# Nanobody swaps against ribonuclease P protein component 1

Target, from a Candidatus Woesearchaeota archaeon: MVSNKEVLKQELIGLSVKIIEAQNQSLKGLNGKIIDETKHTFVVLVNNNNKTIIKKGCVFQFKIKEKTFNVDGVLLEKRPEERIKIK

Starting nanobody: QVQLVESGGGLVQAGDSLRLSCAASGRTSSIYAMGWFRQALGKEREFVAVIIGSEAETYYTDSVKGRFTISRDNAKNTVYLQMNSLKPEDTAVYYCARALIYTYDELGNVDTYDYWGQGTQVTVSS

This is the structural model for those sequences.
């Protein structure tokens, strides 16, 4: 079973992602594969087009081992090593 | 960081209504996963209600279904708990909480929530 803490430690490049909430409404429902990541952004492959998505202001849905996690992008704005410092 | 401030508690009689407010402040993302918990004297903090997503999907503990309604005003970054037909058993400190990661099967779990308010007292006399 993947816990909430383990989602943050998970390698995100290669995962399918859905934007289920966004301040920019045009992003809501966007679905693709994460192909790159910076501190503040994902690059998501959507229908053969790369889209750069700012993490802050979105809620990202990941499916990992048949469990669905909804993650506020503000929590993902850190390097992976910083994300594992969760209380 | 996120700061959560509850208000609207007080002393009321059984059968009365109260509306609690939880204002979220600080420069953060939206309030897409916000809930209410309560803690009676000598007891553990327990789940009351949660509102999630832009579609405002809601979930309630069984003892408050039909009496309590959670709602949200995104423009004000505020979540409300409308409490109708109050009973002495509803006496507790009510806390609002915000989750940054959630799964649908863990929304009632205290450990799902990352930020908590300081609480507001609700006392229901018979």
């Amino acid at each position: 079973m993947v816990s909430n803490k383990e989602v943050l430690k998970q390698e995100l490049i290669g995962l399918s992602v859905k934007i289920i909430e966004a301040q920019n409404q045009s992003l809501k429902g966007l679905n693709g594969k994460i192909i790159d990541e910076t501190k503040h952004t994902f690059v998501v492959l959507v229908n053969n087009n790369n889209k750069t998505i700012i993490k802050k202001g979105c809620v990202f849905q990941f499916k990992i081992k048949e469990k669905t996690f909804n993650v506020d992008g503000v929590l993902l704005e850190k390097r992976p090593e910083e994300r594992i410092k969760i209380k | 960081q996120v700061q959560l401030v509850e208000s609207g508690g007080g002393l009321v009689q059984a059968g009365d209504s109260l509306r609690l407010s939880c204002a979220a402040s600080g420069r953060t993302s939206s309030i897409y996963a916000m809930g209410w918990f309560r803690q009676a004297l000598g007891k553990e903090r327990e789940f009351v209600a949660v509102i999630i997503g832009s579609e405002a999907e809601t979930y309630y503990t069984d003892s408050v279904k039909g009496r309590f309604t959670i709602s949200r005003d995104n423009a004000k970054n505020t979540v409300y708990l409308q409490m109708n037909s109050l009973k002495p058993e509803d006496t507790a400190v009510y806390y609002c909480a915000r989750a940054l990661i959630y799964t649908y099967d863990e929304l009632g779990n205290v450990d799902t929530y990352d930020y908590w308010g300081q609480g507001t007292q609700v006392t229901v006399s018979s």

Numbering runs sequentially along each chain, without an antibody scheme. Every structure and binding outcome here was computed rather than measured.

The site centered on the target's K67 to D72 strand. The nanobody's CDR3 ran alongside it, with backbone hydrogen bonds from L100 to target D72 and from Y102 to target N70, while I101 nestled among target N4, L8, V71 and L75. CDR1 and CDR2 approached a neighboring patch around target E21, K28 and V59.

All swaps were in the nanobody. Each mutant was built on and compared with the best design so far, called the template.

## S29->T

S29->T scored level with the template. This CDR1 serine had no lasting contact with the target, whereas threonine, with its extra methyl, leaned against target K56. The added contact brought no apparent benefit, and serine stayed.

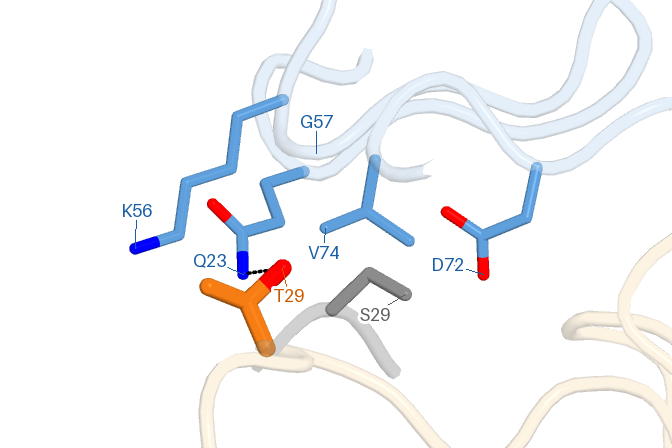
S29->T with target Q23, K56, G57, D72 and V74, showing the old side chain in gray, the new one in orange and the target in blue. The close-ups each come from a single predicted structure, whose polar contacts are dashed; the text follows the consensus of the predictions, so the two can differ.

## S54->T

S54->T was predicted to destabilize the complex. In CDR2, S54 had hydrogen-bonded to target E21 and K28, with a further backbone bond to E21. The mutant could not be placed reliably. Threonine keeps the hydroxyl but branches next to the backbone, which may have crowded this spot.

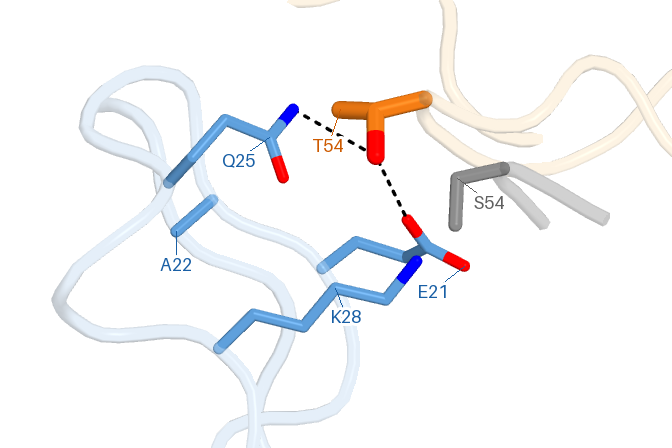
S54->T with target E21, A22, Q25 and K28.

## G53->D and Y102->A

G53->D with Y102->A came out far behind in the prediction, without a dependable binding mode. G53 had grazed target E21, so aspartate could have brought like charges together. Alanine removed the CDR3 ring that had rested on target N70. Either swap could have been responsible.

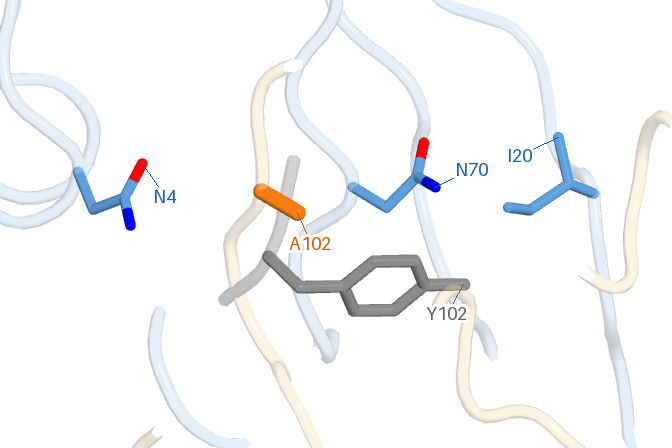
Y102->A with target N4, I20 and N70.

## S29->L, E55->D and Y104->F

Combining S29->L, E55->D and Y104->F left predicted stability about unchanged. L29 made no regular target contact, D55 preserved the CDR2 salt bridge to target K28, and F104 in CDR3 sat against target N70, which tyrosine had only brushed. Elsewhere, I31 gained target E21 and A22, Y32 traded E21 for D72, and L100 lost V74. None of the swaps was kept.

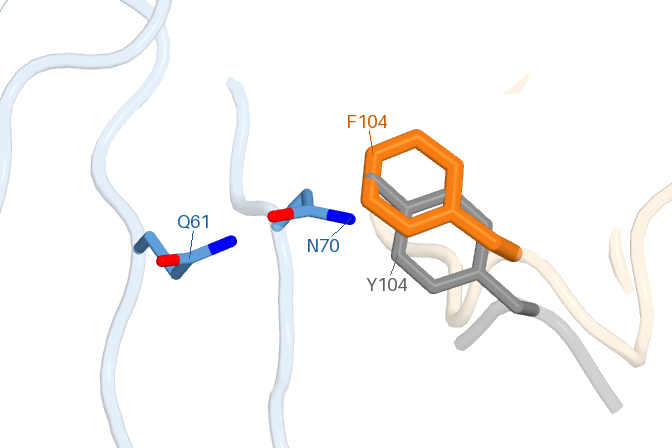
Y104->F with target Q61 and N70.

## I31->L and L100->F

I31->L with L100->F scored above the template and replaced it. Neither residue at CDR1 position 31 held a steady target contact. F100 retained leucine's backbone bond to target D72 and its contacts with D72, V74 and L75, while the nanobody's R27 newly reached V74. The broader ring may have covered that hydrophobic patch better, but the swaps were not tested separately.

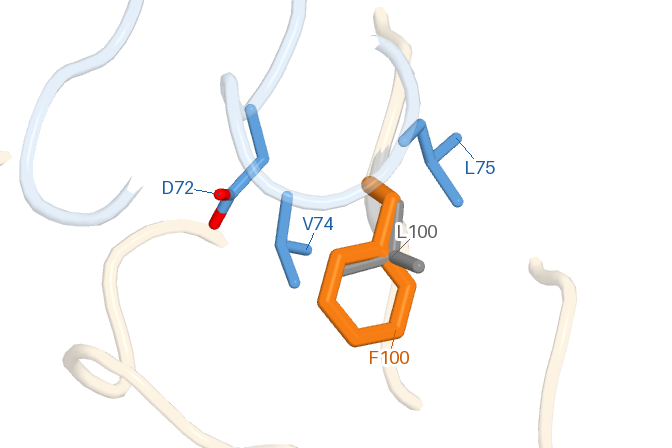
L100->F with target D72, V74 and L75.

## S54->R and Y102->L

S54->R plus Y102->L was predicted to destabilize the complex severely, and no trustworthy pose emerged. Arginine put a long, positive side chain where serine had bonded to target E21 and K28. Leucine removed the aromatic ring beside target N70. Their separate costs remained unknown.

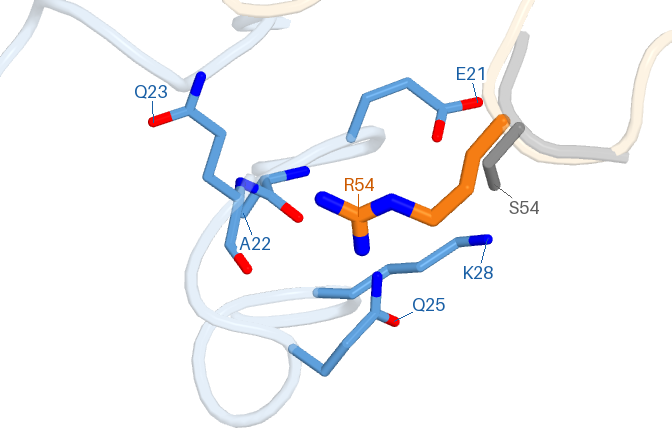
S54->R laid onto the earlier design's pose, with target E21, Q25 and K28.

## T103->H

T103->H scored far below the template. This CDR3 threonine had lain against target F69, and with histidine the model found no convincing arrangement. Threonine is compact and favors an extended backbone, so the larger ring may have fitted poorly along the target strand.

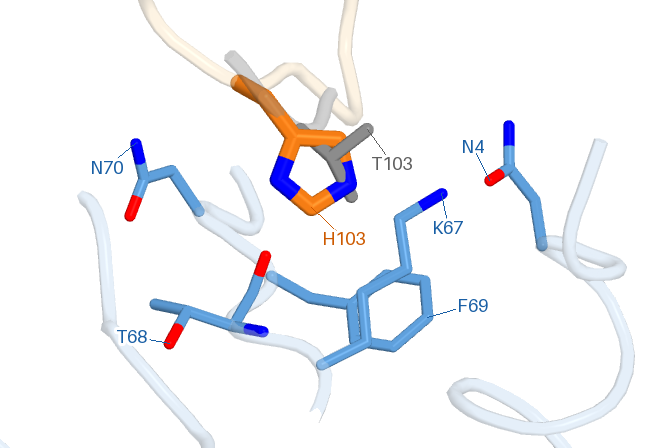
T103->H with target K67, T68, F69 and N70.

## S30->Y, Y32->N and E57->R

S30->Y, Y32->N and E57->R together came out ahead in the prediction. In CDR1, Y32 had covered target E21 and V59, whereas the smaller N32 hydrogen-bonded to target D72. The nanobody's L31 now met target E21, A22 and G57, although R98 lost its salt bridge to D72.

Position 30 only skimmed target Q23 before and after, and CDR2 position 57 remained without a stable contact. The CDR1 rearrangement was a plausible cause, but no single swap could be credited. All three entered the template.

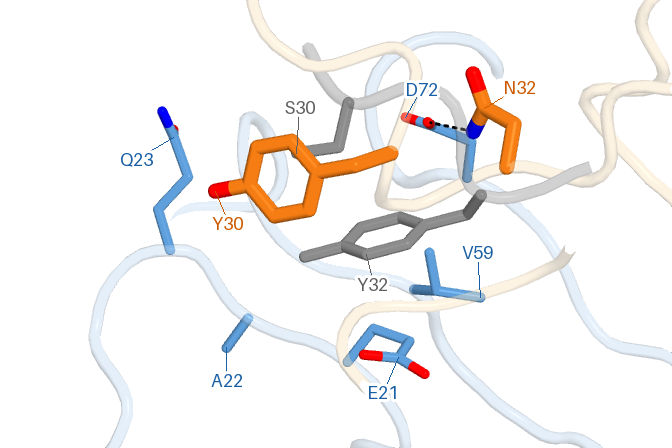
Y32->N and S30->Y with target E21, A22, Q23, V59 and D72.

## N32->H and F100->L

N32->H with F100->L came out behind in the prediction. Histidine hardly reached target D72, where asparagine had made a hydrogen bond. L100 kept the backbone bond and the contacts with target D72 and L75, but let go of V74. Either loss could have mattered.

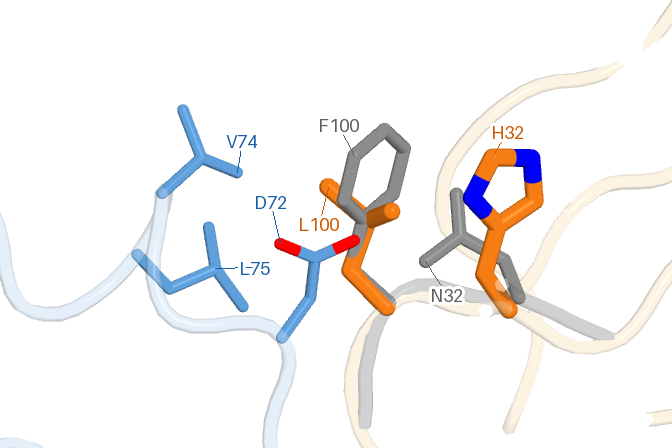
F100->L and N32->H with target D72, V74 and L75.

## N32->W

N32->W roughly tied with the template in the prediction. Tryptophan gave up the bond to target D72 and spread over E21, A22, Q23 and V59. The nanobody's L31 lost target E21, A22 and G57, while Y30 settled against Q23 and R98 regained its D72 salt bridge. Apparently either position 31 or 32 could cover this patch. N32 was retained.

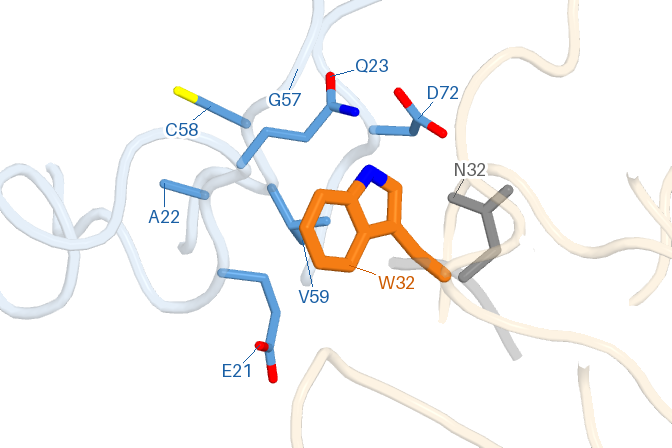
N32->W with target E21, A22, Q23, V59 and D72.

## E55->D and I101->R

E55->D with I101->R scored far below the template and gave no reliable pose. E55 had formed a salt bridge with target K28, as aspartate had also managed earlier. That made arginine the likelier culprit, since it put a charge into the largely hydrophobic pocket of target N4, L8, V71 and L75.

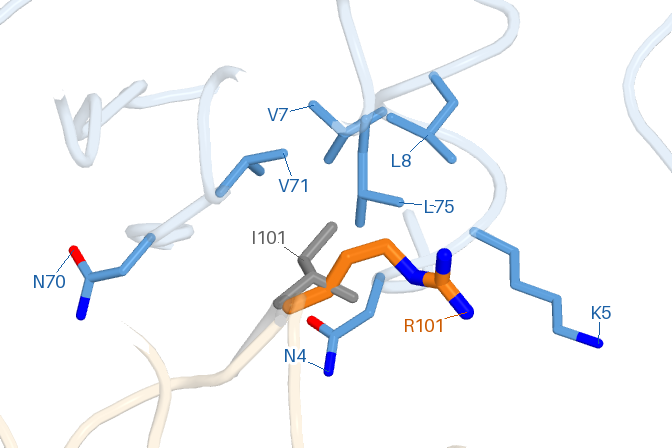
I101->R with target N4, V7, L8, V71 and L75.

## Y30->V and S54->H

Y30->V plus S54->H was predicted to destabilize the complex greatly. The nanobody shifted, and V30 took over target E21, A22 and G57 from L31 while also contacting Q23. H54 kept the backbone bond to target E21, but merely pressed against E21 and K28 where serine's hydroxyl had bonded. Histidine's bulk may have forced the shift, though valine could also have contributed.

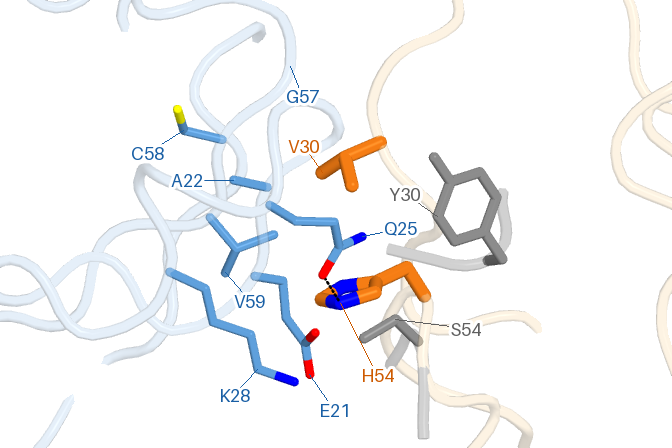
S54->H and Y30->V with target E21, A22, K28 and G57.

## N32->L, F100->L and I101->V

The mutant carrying N32->L, F100->L and I101->V fell far behind in the prediction, with no credible placement. Leucine at 32 could not supply the side-chain bond to target D72. The other swaps shrank the side chains facing target V74 and L75 and the pocket beside L8, so several losses may have added up.

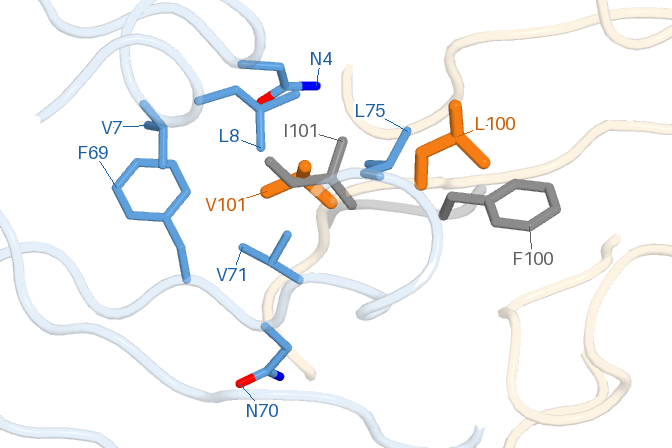
I101->V and F100->L with target N4, L8, V71 and L75.

## S29->L

S29->L alone was predicted to stabilize the complex and became the template. Like serine, leucine made no persistent target contact. However, the nanobody's R27 gained a salt bridge to target D72, and L31 exchanged target A22 for Q23 and V59. The effect was probably indirect, through the shape of CDR1. It may also have depended on context, since the earlier mutant containing this swap had shown no gain.

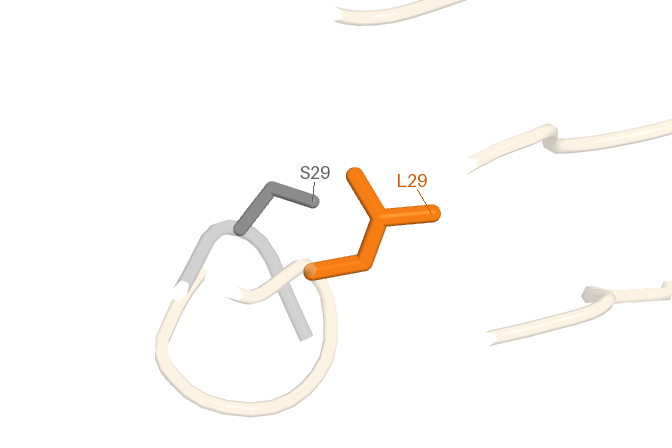
S29->L, with no target residue close enough to be drawn.

## E55->A and I101->T

E55->A with I101->T scored far below the template. E55 had only marginal contact with target K28 by then, and alanine had nothing lasting. I101 had touched target N4, V7, L8, V71 and L75, of which the smaller, polar threonine kept only N4. Losing those hydrophobic contacts seemed the likelier cause.

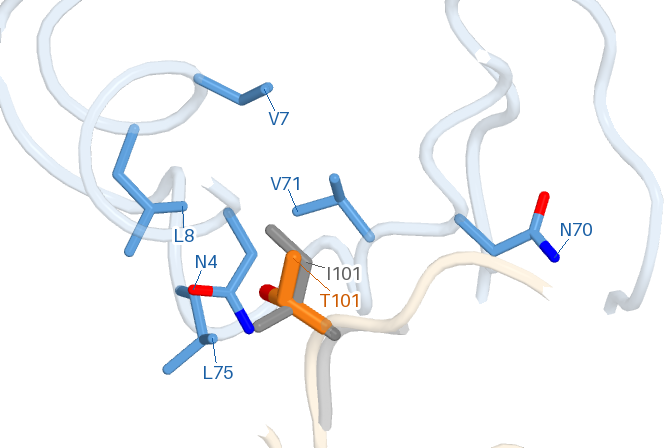
I101->T with target N4, V7, L8, V71 and L75.

## G53->A and I101->L

G53->A with I101->L came out far behind in the prediction. Alanine lost glycine's faint contact with target E21, while leucine kept the pocket contacts except V7. The nanobody's S54 moved against target E21, but R27 lost V74, T28 lost a hydrogen bond to Q23, and L31 also left Q23. Either swap may have altered a loop's shape, but the contacts did not establish which.

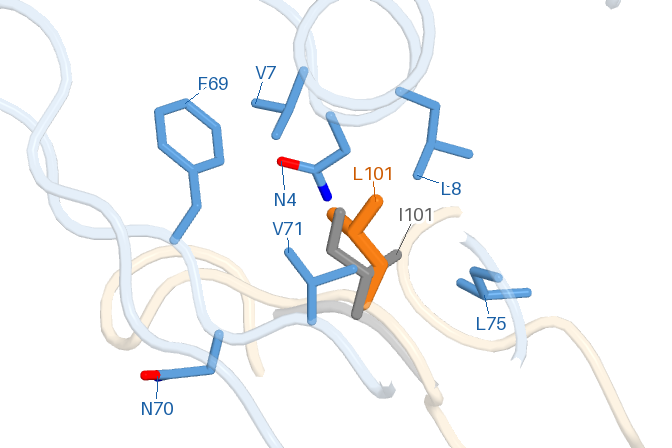
I101->L with target N4, V7, L8, V71 and L75.

## S54->D

S54->D scored about even with the template and was not kept. Aspartate preserved the backbone bond to target E21 but lost serine's side-chain bonds to E21 and K28. Those bonds therefore looked dispensable here, and the results with threonine, arginine and histidine suggested that shape and size mattered more.

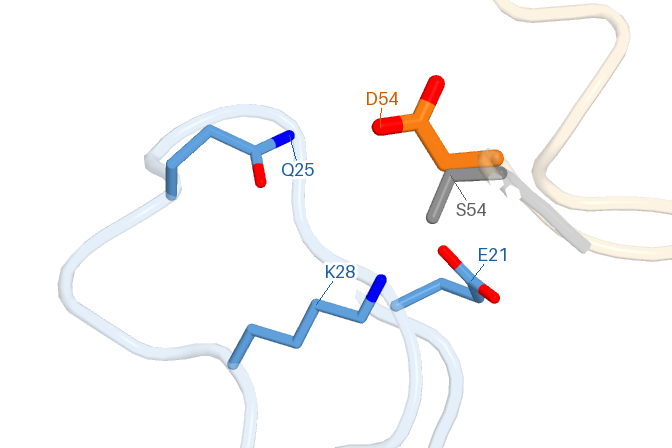
S54->D with target E21, Q25 and K28.

## The final design

The best design carried S29->L, S30->Y, I31->L, Y32->N, E57->R and L100->F. It scored far above the starting nanobody, with a confidently modelled interface.

Final sequence: QVQLVESGGGLVQAGDSLRLSCAASGRTLYLNAMGWFRQALGKEREFVAVIIGSEARTYYTDSVKGRFTISRDNAKNTVYLQMNSLKPEDTAVYYCARAFIYTYDELGNVDTYDYWGQGTQVTVSS

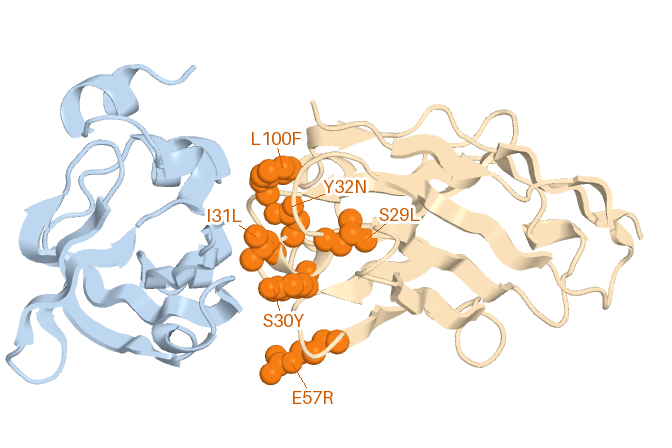
The final complex, with the target in pale blue, the nanobody in pale orange and side chains differing from the start as orange spheres.

## What this target wants

The predictions favored a CDR3 paired with the target strand, through backbone bonds from F100 to D72 and from Y102 to N70. The preferred side chains were a large hydrophobic one at 100 over target V74 and L75, isoleucine at 101 in the V7, L8 and V71 pocket, tyrosine at 102, and compact threonine at 103 beside target F69. Every mutant altering 101 or 102 scored far lower, though each also carried another swap.

In CDR1, the modelled target patch around E21 and V59 accepted a hydrophobic cover from L31 or an aromatic residue at 32. Target D72 took polar partners, R27 and N32 in the final design, and L29 seemed to help indirectly. In CDR2, the predictions favored keeping G53 and a small side chain at 54 that does not branch next to the backbone.

The changes to avoid, by these predictions, were charge or polarity at 101, histidine at 103, and threonine or probably anything bulky at 54.